Designing a minibinder for DNA polymerase III subunit chi

The target is the chi subunit of DNA polymerase III from Gammaproteobacteria.

Target sequence: MTQVDFYVLQENGSLTAHAAVGRIAEKALSRGHQIFVQVKDEAAAIALHDSLWTFREASFLPHAIAGTDDGEPLVIGWDEPPVEQDDVLINTTGAVPGHFARFGRLAEIVAPDAATLEASREAWRFYRDRGYPLAKHDLS

Starting binder: MSAFQSKLFILFLKSFAKYLRRKKGKVSVSVSELLKALEEAVKSGLYSKEGFAIFKEVVKKYNVKELDAKSFDKVFKEFEKELEKKQ

The two are predicted to dock like this:
Amino acid sequence: MTQVDFYVLQENGSLTAHAAVGRIAEKALSRGHQIFVQVKDEAAAIALHDSLWTFREASFLPHAIAGTDDGEPLVIGWDEPPVEQDDVLINTTGAVPGHFARFGRLAEIVAPDAATLEASREAWRFYRDRGYPLAKHDLS
Amino acid sequence: MSAFQSKLFILFLKSFAKYLRRKKGKVSVSVSELLKALEEAVKSGLYSKEGFAIFKEVVKKYNVKELDAKSFDKVFKEFEKELEKKQ
């Protein structure tokens, strides 16, 4: 049963969503996990891809955009993940991903803006009402 | 977990080379900044200390301040040769 973790960014903090993805991904990679990062569209995927290679606070993680990957353990996509991706899902979209249940772990990245917080509360209720294991983490 | 850390380091080299090629020469990386970032990744336990040491020696032989797609590919090829000598 998918373990769901919400990572809530602080309104007054300097940690960006991209940096949060990098931290969570680095921890999971060091533990031997395969990671798919769900973003909303191609532009968001390109932005995260560039950020993870150029952002000083992010590790230089081996990663690729879906369709260009060749063994990388961290893959970024905006469409449905390939069926072989079933380990760790990091969601940045604010909406419940329809395919989340095949993953062992789901990380929901929650930015502090009002619209994202509202969408996040709806997603929380969705997972709670269906009996998924839930935890919340505040990141700074 | 040395073997896992070494595998991840090689994947980093492959993946970063691919990224640089996709940028079509518009991006280069500072050698000093790259080595500093990789040193931090070794300290955090992500990458192999041994793999990094070999990479660092190879990069220093090229005596350049920046790496672009072509020079990074050359460094990676030489790294693979040096790695095989150790095994």

All structures and effects described here are computational predictions rather than measurements.

1. Binder L8, in helix 1, rests on target P62. What is the expected outcome of L8→Y? Prediction: probably unchanged binding. Tyrosine reaches target L29, G32 and P73 and hydrogen-bonds to the G32 and H33 backbone, but several contacts with P62 disappear, perhaps cancelling the gain. The starting design remains the reference, our best so far.

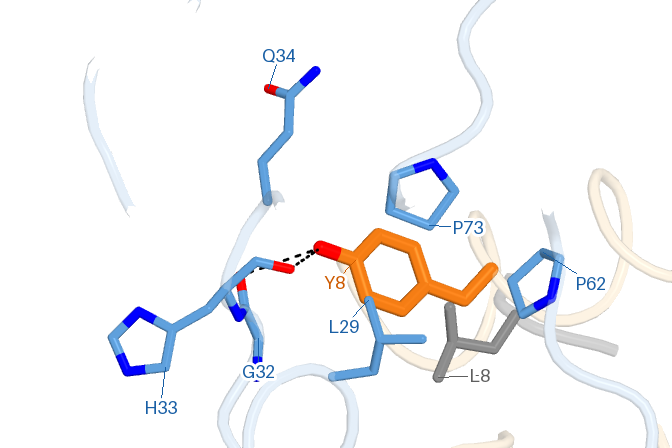
L8→Y near target L29, G32, H33, P62 and P73, with the old side chain gray, the new one orange and target residues blue. Here and below, any dashes link polar atoms that lie close in one sampled model; the text goes by what most predictions agree on, which may be fewer bonds.

2. Binder F12, also in helix 1, lies against target W53 and F60. How does F12→K affect recognition? Prediction: recognition suffers badly. No reliable bound arrangement emerges, plausibly because a charge is costly to bury against these aromatic rings.

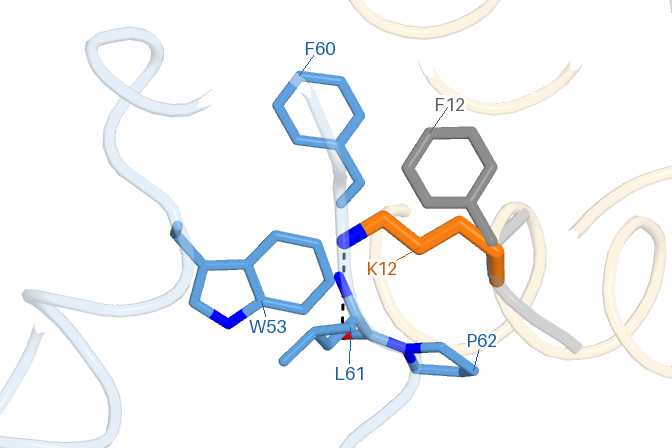
F12→K beside target W53, F60, L61 and P62.

3. Binder S44, in helix 2, hydrogen-bonds to target E26. Should the S44→A variant bind worse than the reference? Prediction: no, it should bind better. Alanine only grazes target E26 and S30, so contacts do not explain the gain, though its preference for helices may contribute. This variant becomes the reference.

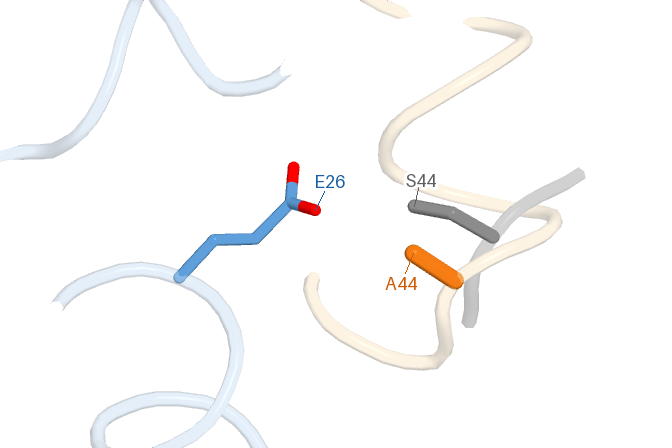
S44→A beside target E26.

4. Binder S15, in helix 1, touches target W53 and hydrogen-bonds to E72 and the H63 backbone. What does S15→N do to affinity? Prediction: it lowers it sharply. Asparagine keeps W53 and H63 but loses E72, while binder K18 and Y19 each lose a hydrogen bond. The larger side chain may displace its neighbours.

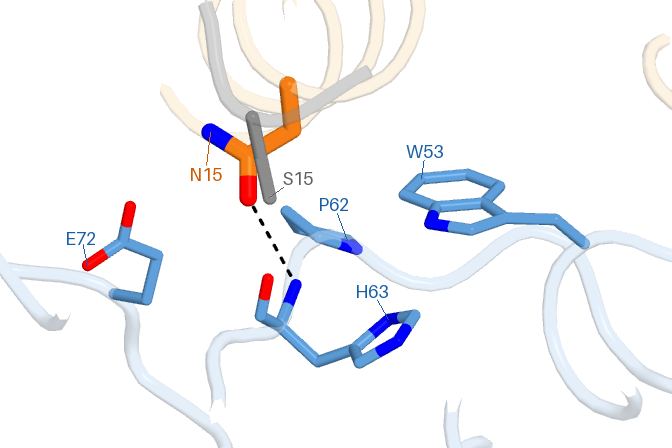
S15→N among target W53, P62, H63 and E72.

5. Binder S2 has no lasting target contact, L11 touches target G71, F12 meets W53 and F60, and A44 grazes E26 and S30. What should we expect from S2→N, L11→A, F12→L and A44→L together? Prediction: probably diminished binding. N2 stays free, A11 meets target P62, L12 spans W53, F60, L61 and P62, and L44 leans on E26. Binder S15 loses its hydrogen bond to target E72, but no single mutation can be blamed.

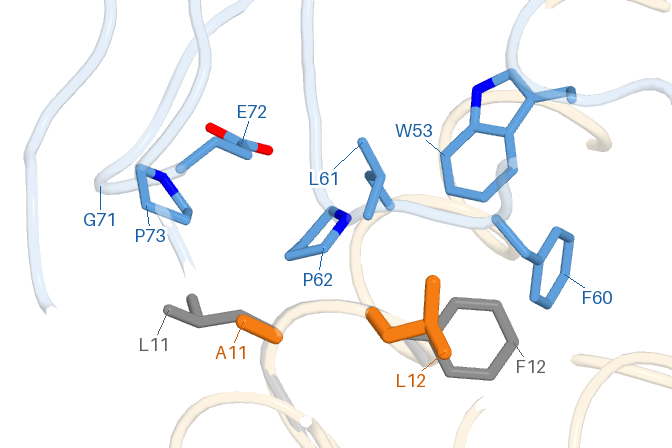
F12→L and L11→A near target W53, F60, P62 and G71.

6. The reference still has F12 against target W53 and F60. What happens to recognition with F12→A? Prediction: recognition improves. Alanine touches target F60 and P62, binder L13 now reaches F60, and binder F16 and V29 reach target F55. Removing the ring may let the surrounding side chains settle around this hydrophobic loop. The mutation joins the reference.

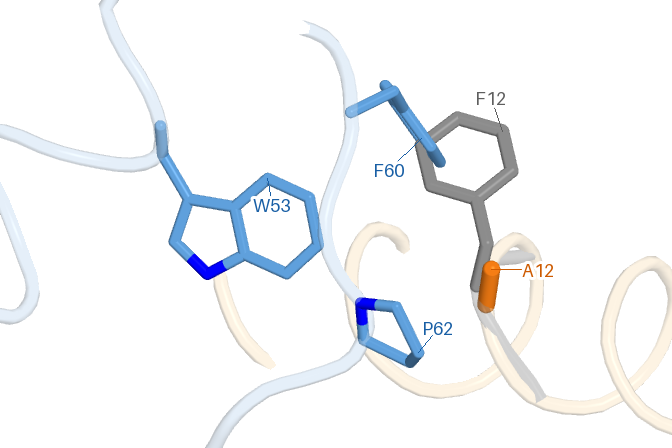
F12→A beside target W53, F60 and P62.

7. Binder F16, in helix 1, contacts target W53, F55 and F60. Would F16→Q bind worse than the reference? Prediction: yes, worse. Glutamine retains W53 and F60 but loses F55, and a polar amide is probably a poor substitute for a ring in this aromatic cluster.

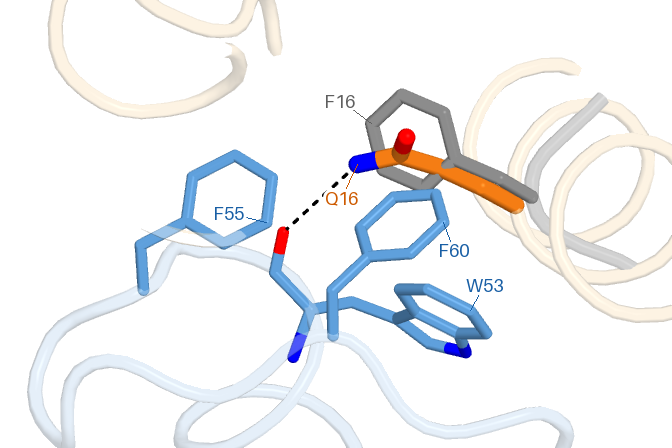
F16→Q among target W53, F55 and F60.

8. Binder L46, in the loop after helix 2, covers E26, L29 and S30 on a target helix. How does L46→P change affinity? Prediction: it lowers it greatly. Proline reaches only S30, and binder A44 loses target E26. The short, rigid ring probably covers less surface and may distort the loop.

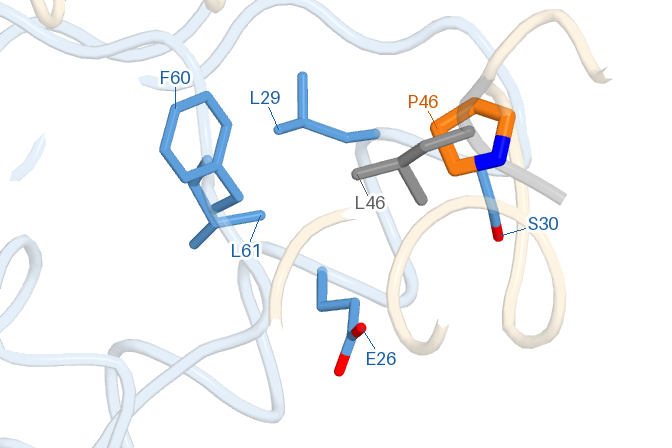
L46→P near target E26, L29 and S30.

9. Binder S15 still touches target W53 and hydrogen-bonds to H63 and E72. What outcome is expected for S15→A? Prediction: probably unchanged binding. Alanine fits against W53 and E72 without either hydrogen bond, suggesting that small size matters more here than the hydroxyl. The reference keeps serine.

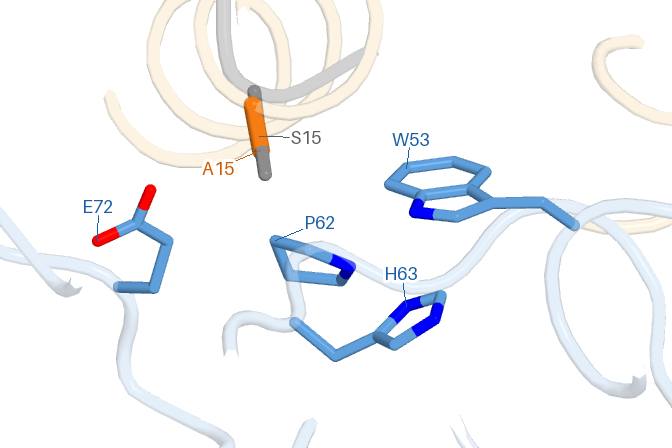
S15→A among target W53, P62, H63 and E72.

10. Binder A12, L13 and L38 all touch target F60, with A12 also on P62, and binder K23 forms a salt bridge with target D50. How is recognition affected by A12→E, L13→F, K23→E and L38→A? Prediction: recognition suffers severely. The complex cannot be modelled with confidence. A buried charge at position 12 would echo round 2, and E23 could repel D50, but these causes cannot be separated.

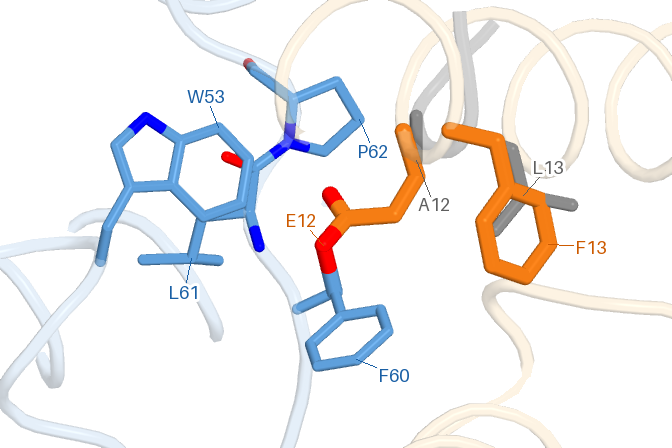
A12→E and L13→F near target W53, F60, L61 and P62.

11. Binder F4 touches target G32, A12 meets F60 and P62, R22 rests on T68, and K14 has no steady partner. Should F4→R, A12→L, K14→R and R22→G together weaken binding? Prediction: no, it should stay about the same. R4 hydrogen-bonds to the target L29 backbone, L12 adds W53 and L61, and R14 pairs with D70. G22 gives up T68, and binder L8 and L13 lose contacts, so gains and losses may balance. None of the four is kept.

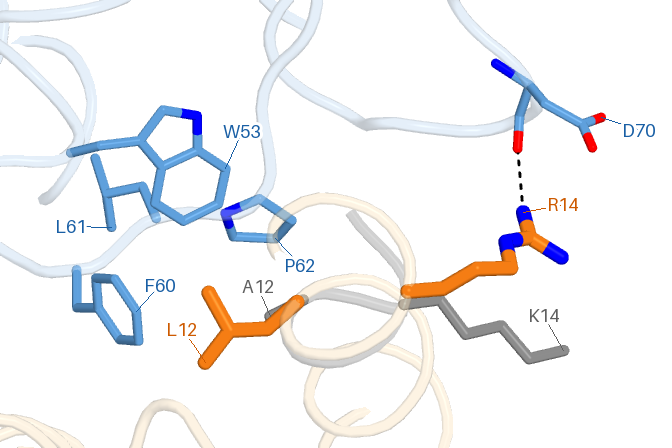
A12→L and K14→R near target W53, F60, P62 and D70.

12. Binder E40, in helix 2, just brushes target S59. What does E40→L do to affinity? Prediction: it leaves it essentially unchanged. Leucine is equally peripheral, so it probably has little surface to bury. Glutamate stays.

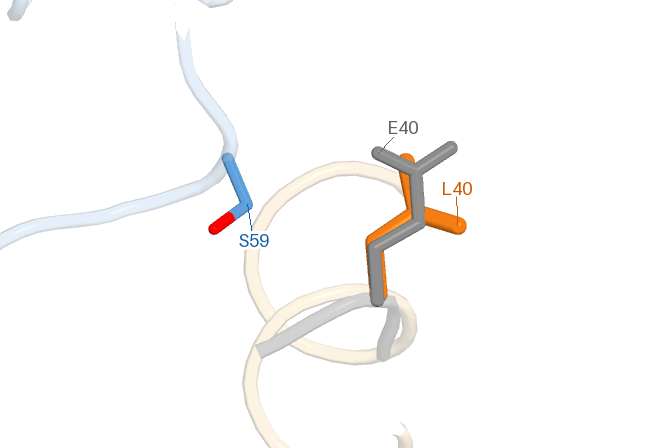
E40→L beside target S59.

13. Return to binder S15, between target W53, H63 and E72. What is the likely result of S15→Q? Prediction: probably diminished binding. Glutamine hydrogen-bonds to E72 but loses W53 and H63, and binder K18 lets go of target T68 and E72. Despite new contacts elsewhere with target F60 and P62, a larger amide again seems to fit poorly.

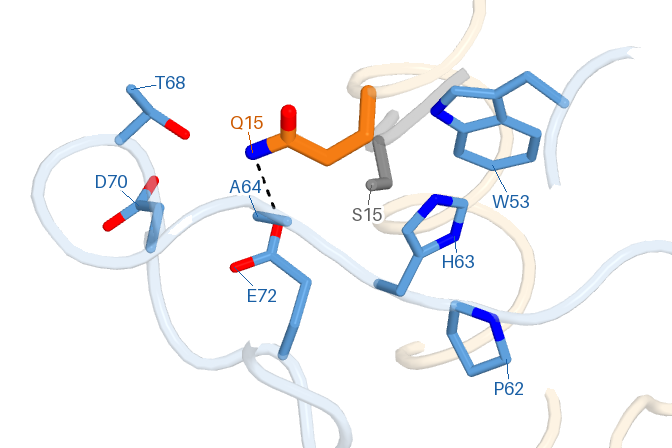
S15→Q near target W53, H63, T68 and E72.

14. Binder Y19, in helix 1, lies along target H49, D50 and W53 and hydrogen-bonds to D50. How does Y19→L affect recognition? Prediction: recognition suffers greatly. Leucine keeps H49 and W53 but loses D50, and binder S15 loses its bond to target H63. Tyrosine's ring and hydroxyl probably suit this partly aromatic, partly acidic surface.

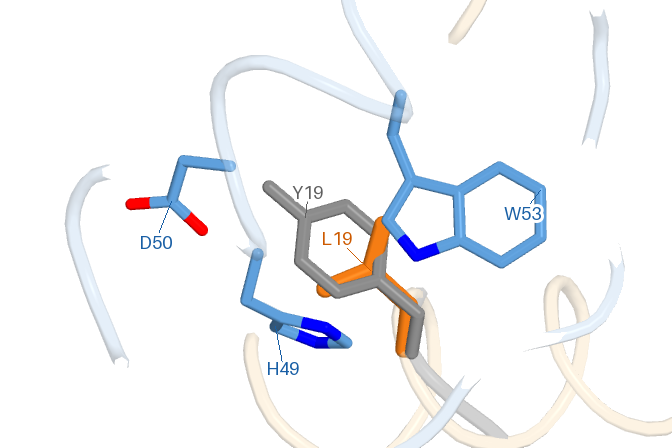
Y19→L beside target H49, D50 and W53.

15. Binder S15 contacts target W53, H63 and E72, L38 in helix 2 touches F60, and binder S28 and K86 have no steady target partners. Would S15→A, S28→T, L38→I and K86→L bind worse than the reference? Prediction: no, the variant should bind better. A15 sits against W53 and E72, I38 keeps F60, and T28 and L86 remain unengaged. The contacts do not explain the gain, and S15→A alone was neutral. All four mutations enter the reference.

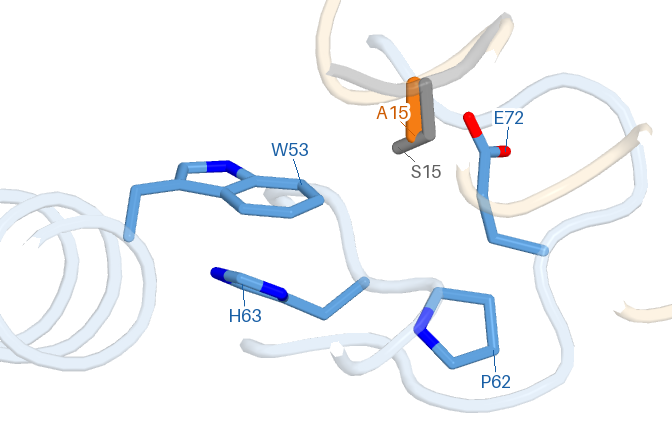
S15→A among target W53, P62, H63 and E72.

16. Binder F16 meets target W53, F55 and F60, K18 binds the T68 backbone and E72, K23 pairs with D50, and Y47 hydrogen-bonds to the F60 backbone. What do F16→W, K18→N, K23→R and Y47→I do to affinity? Prediction: they lower it sharply. W16 keeps all three aromatic partners, but N18 and I47 lose their contacts and R23 hardly reaches D50. The lost polar interactions are a plausible cause, though no mutation is isolated.

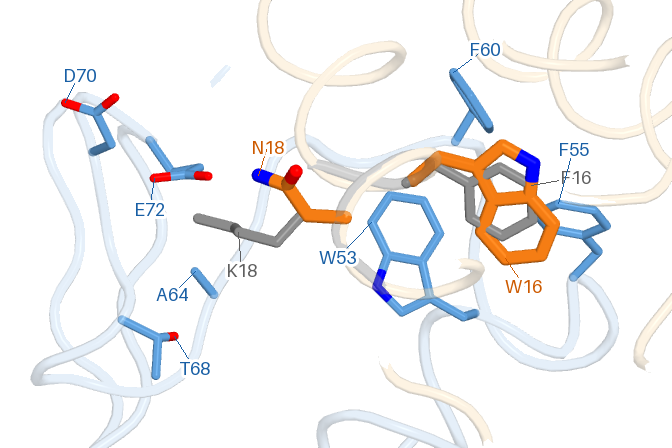
F16→W and K18→N near target W53, F55, F60, T68 and E72.

The best design comes from round 15 and carries F12→A, S15→A, S28→T, L38→I, S44→A and K86→L. It is predicted to bind far better than the starting design, with a confidently modelled interface.

Final binder: MSAFQSKLFILALKAFAKYLRRKKGKVTVSVSELLKAIEEAVKAGLYSKEGFAIFKEVVKKYNVKELDAKSFDKVFKEFEKELEKLQ

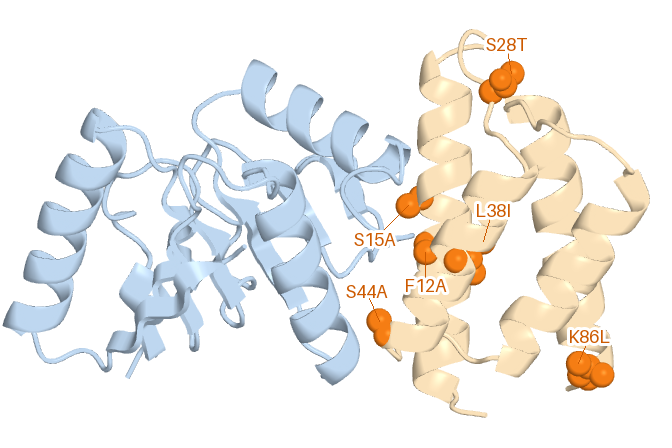
The final complex, with the target pale blue, the binder pale orange and side chains that differ from the start as orange spheres.

What does this target want? The predictions favor a hydrophobic surface around target W53, F55, F60 and P62, centred on binder F16 and supported by L8, L13, L34, A37 and I38. They favor tyrosine at binder position 19 for target D50 and W53, and leucine at 46 for the target helix. Small residues suit the other key binder positions: alanine at 12 and 44, and alanine or serine at 15, although leucine at 12 is tolerated in one combination.

Around this core, binder K14, K18 and K23 pair with target D70, E72 and D50, and binder Y47 holds the target F60 backbone, though none was changed alone. The predictions argue against charge at binder position 12, larger amides at 15, glutamine at 16, leucine at 19 and proline at 46.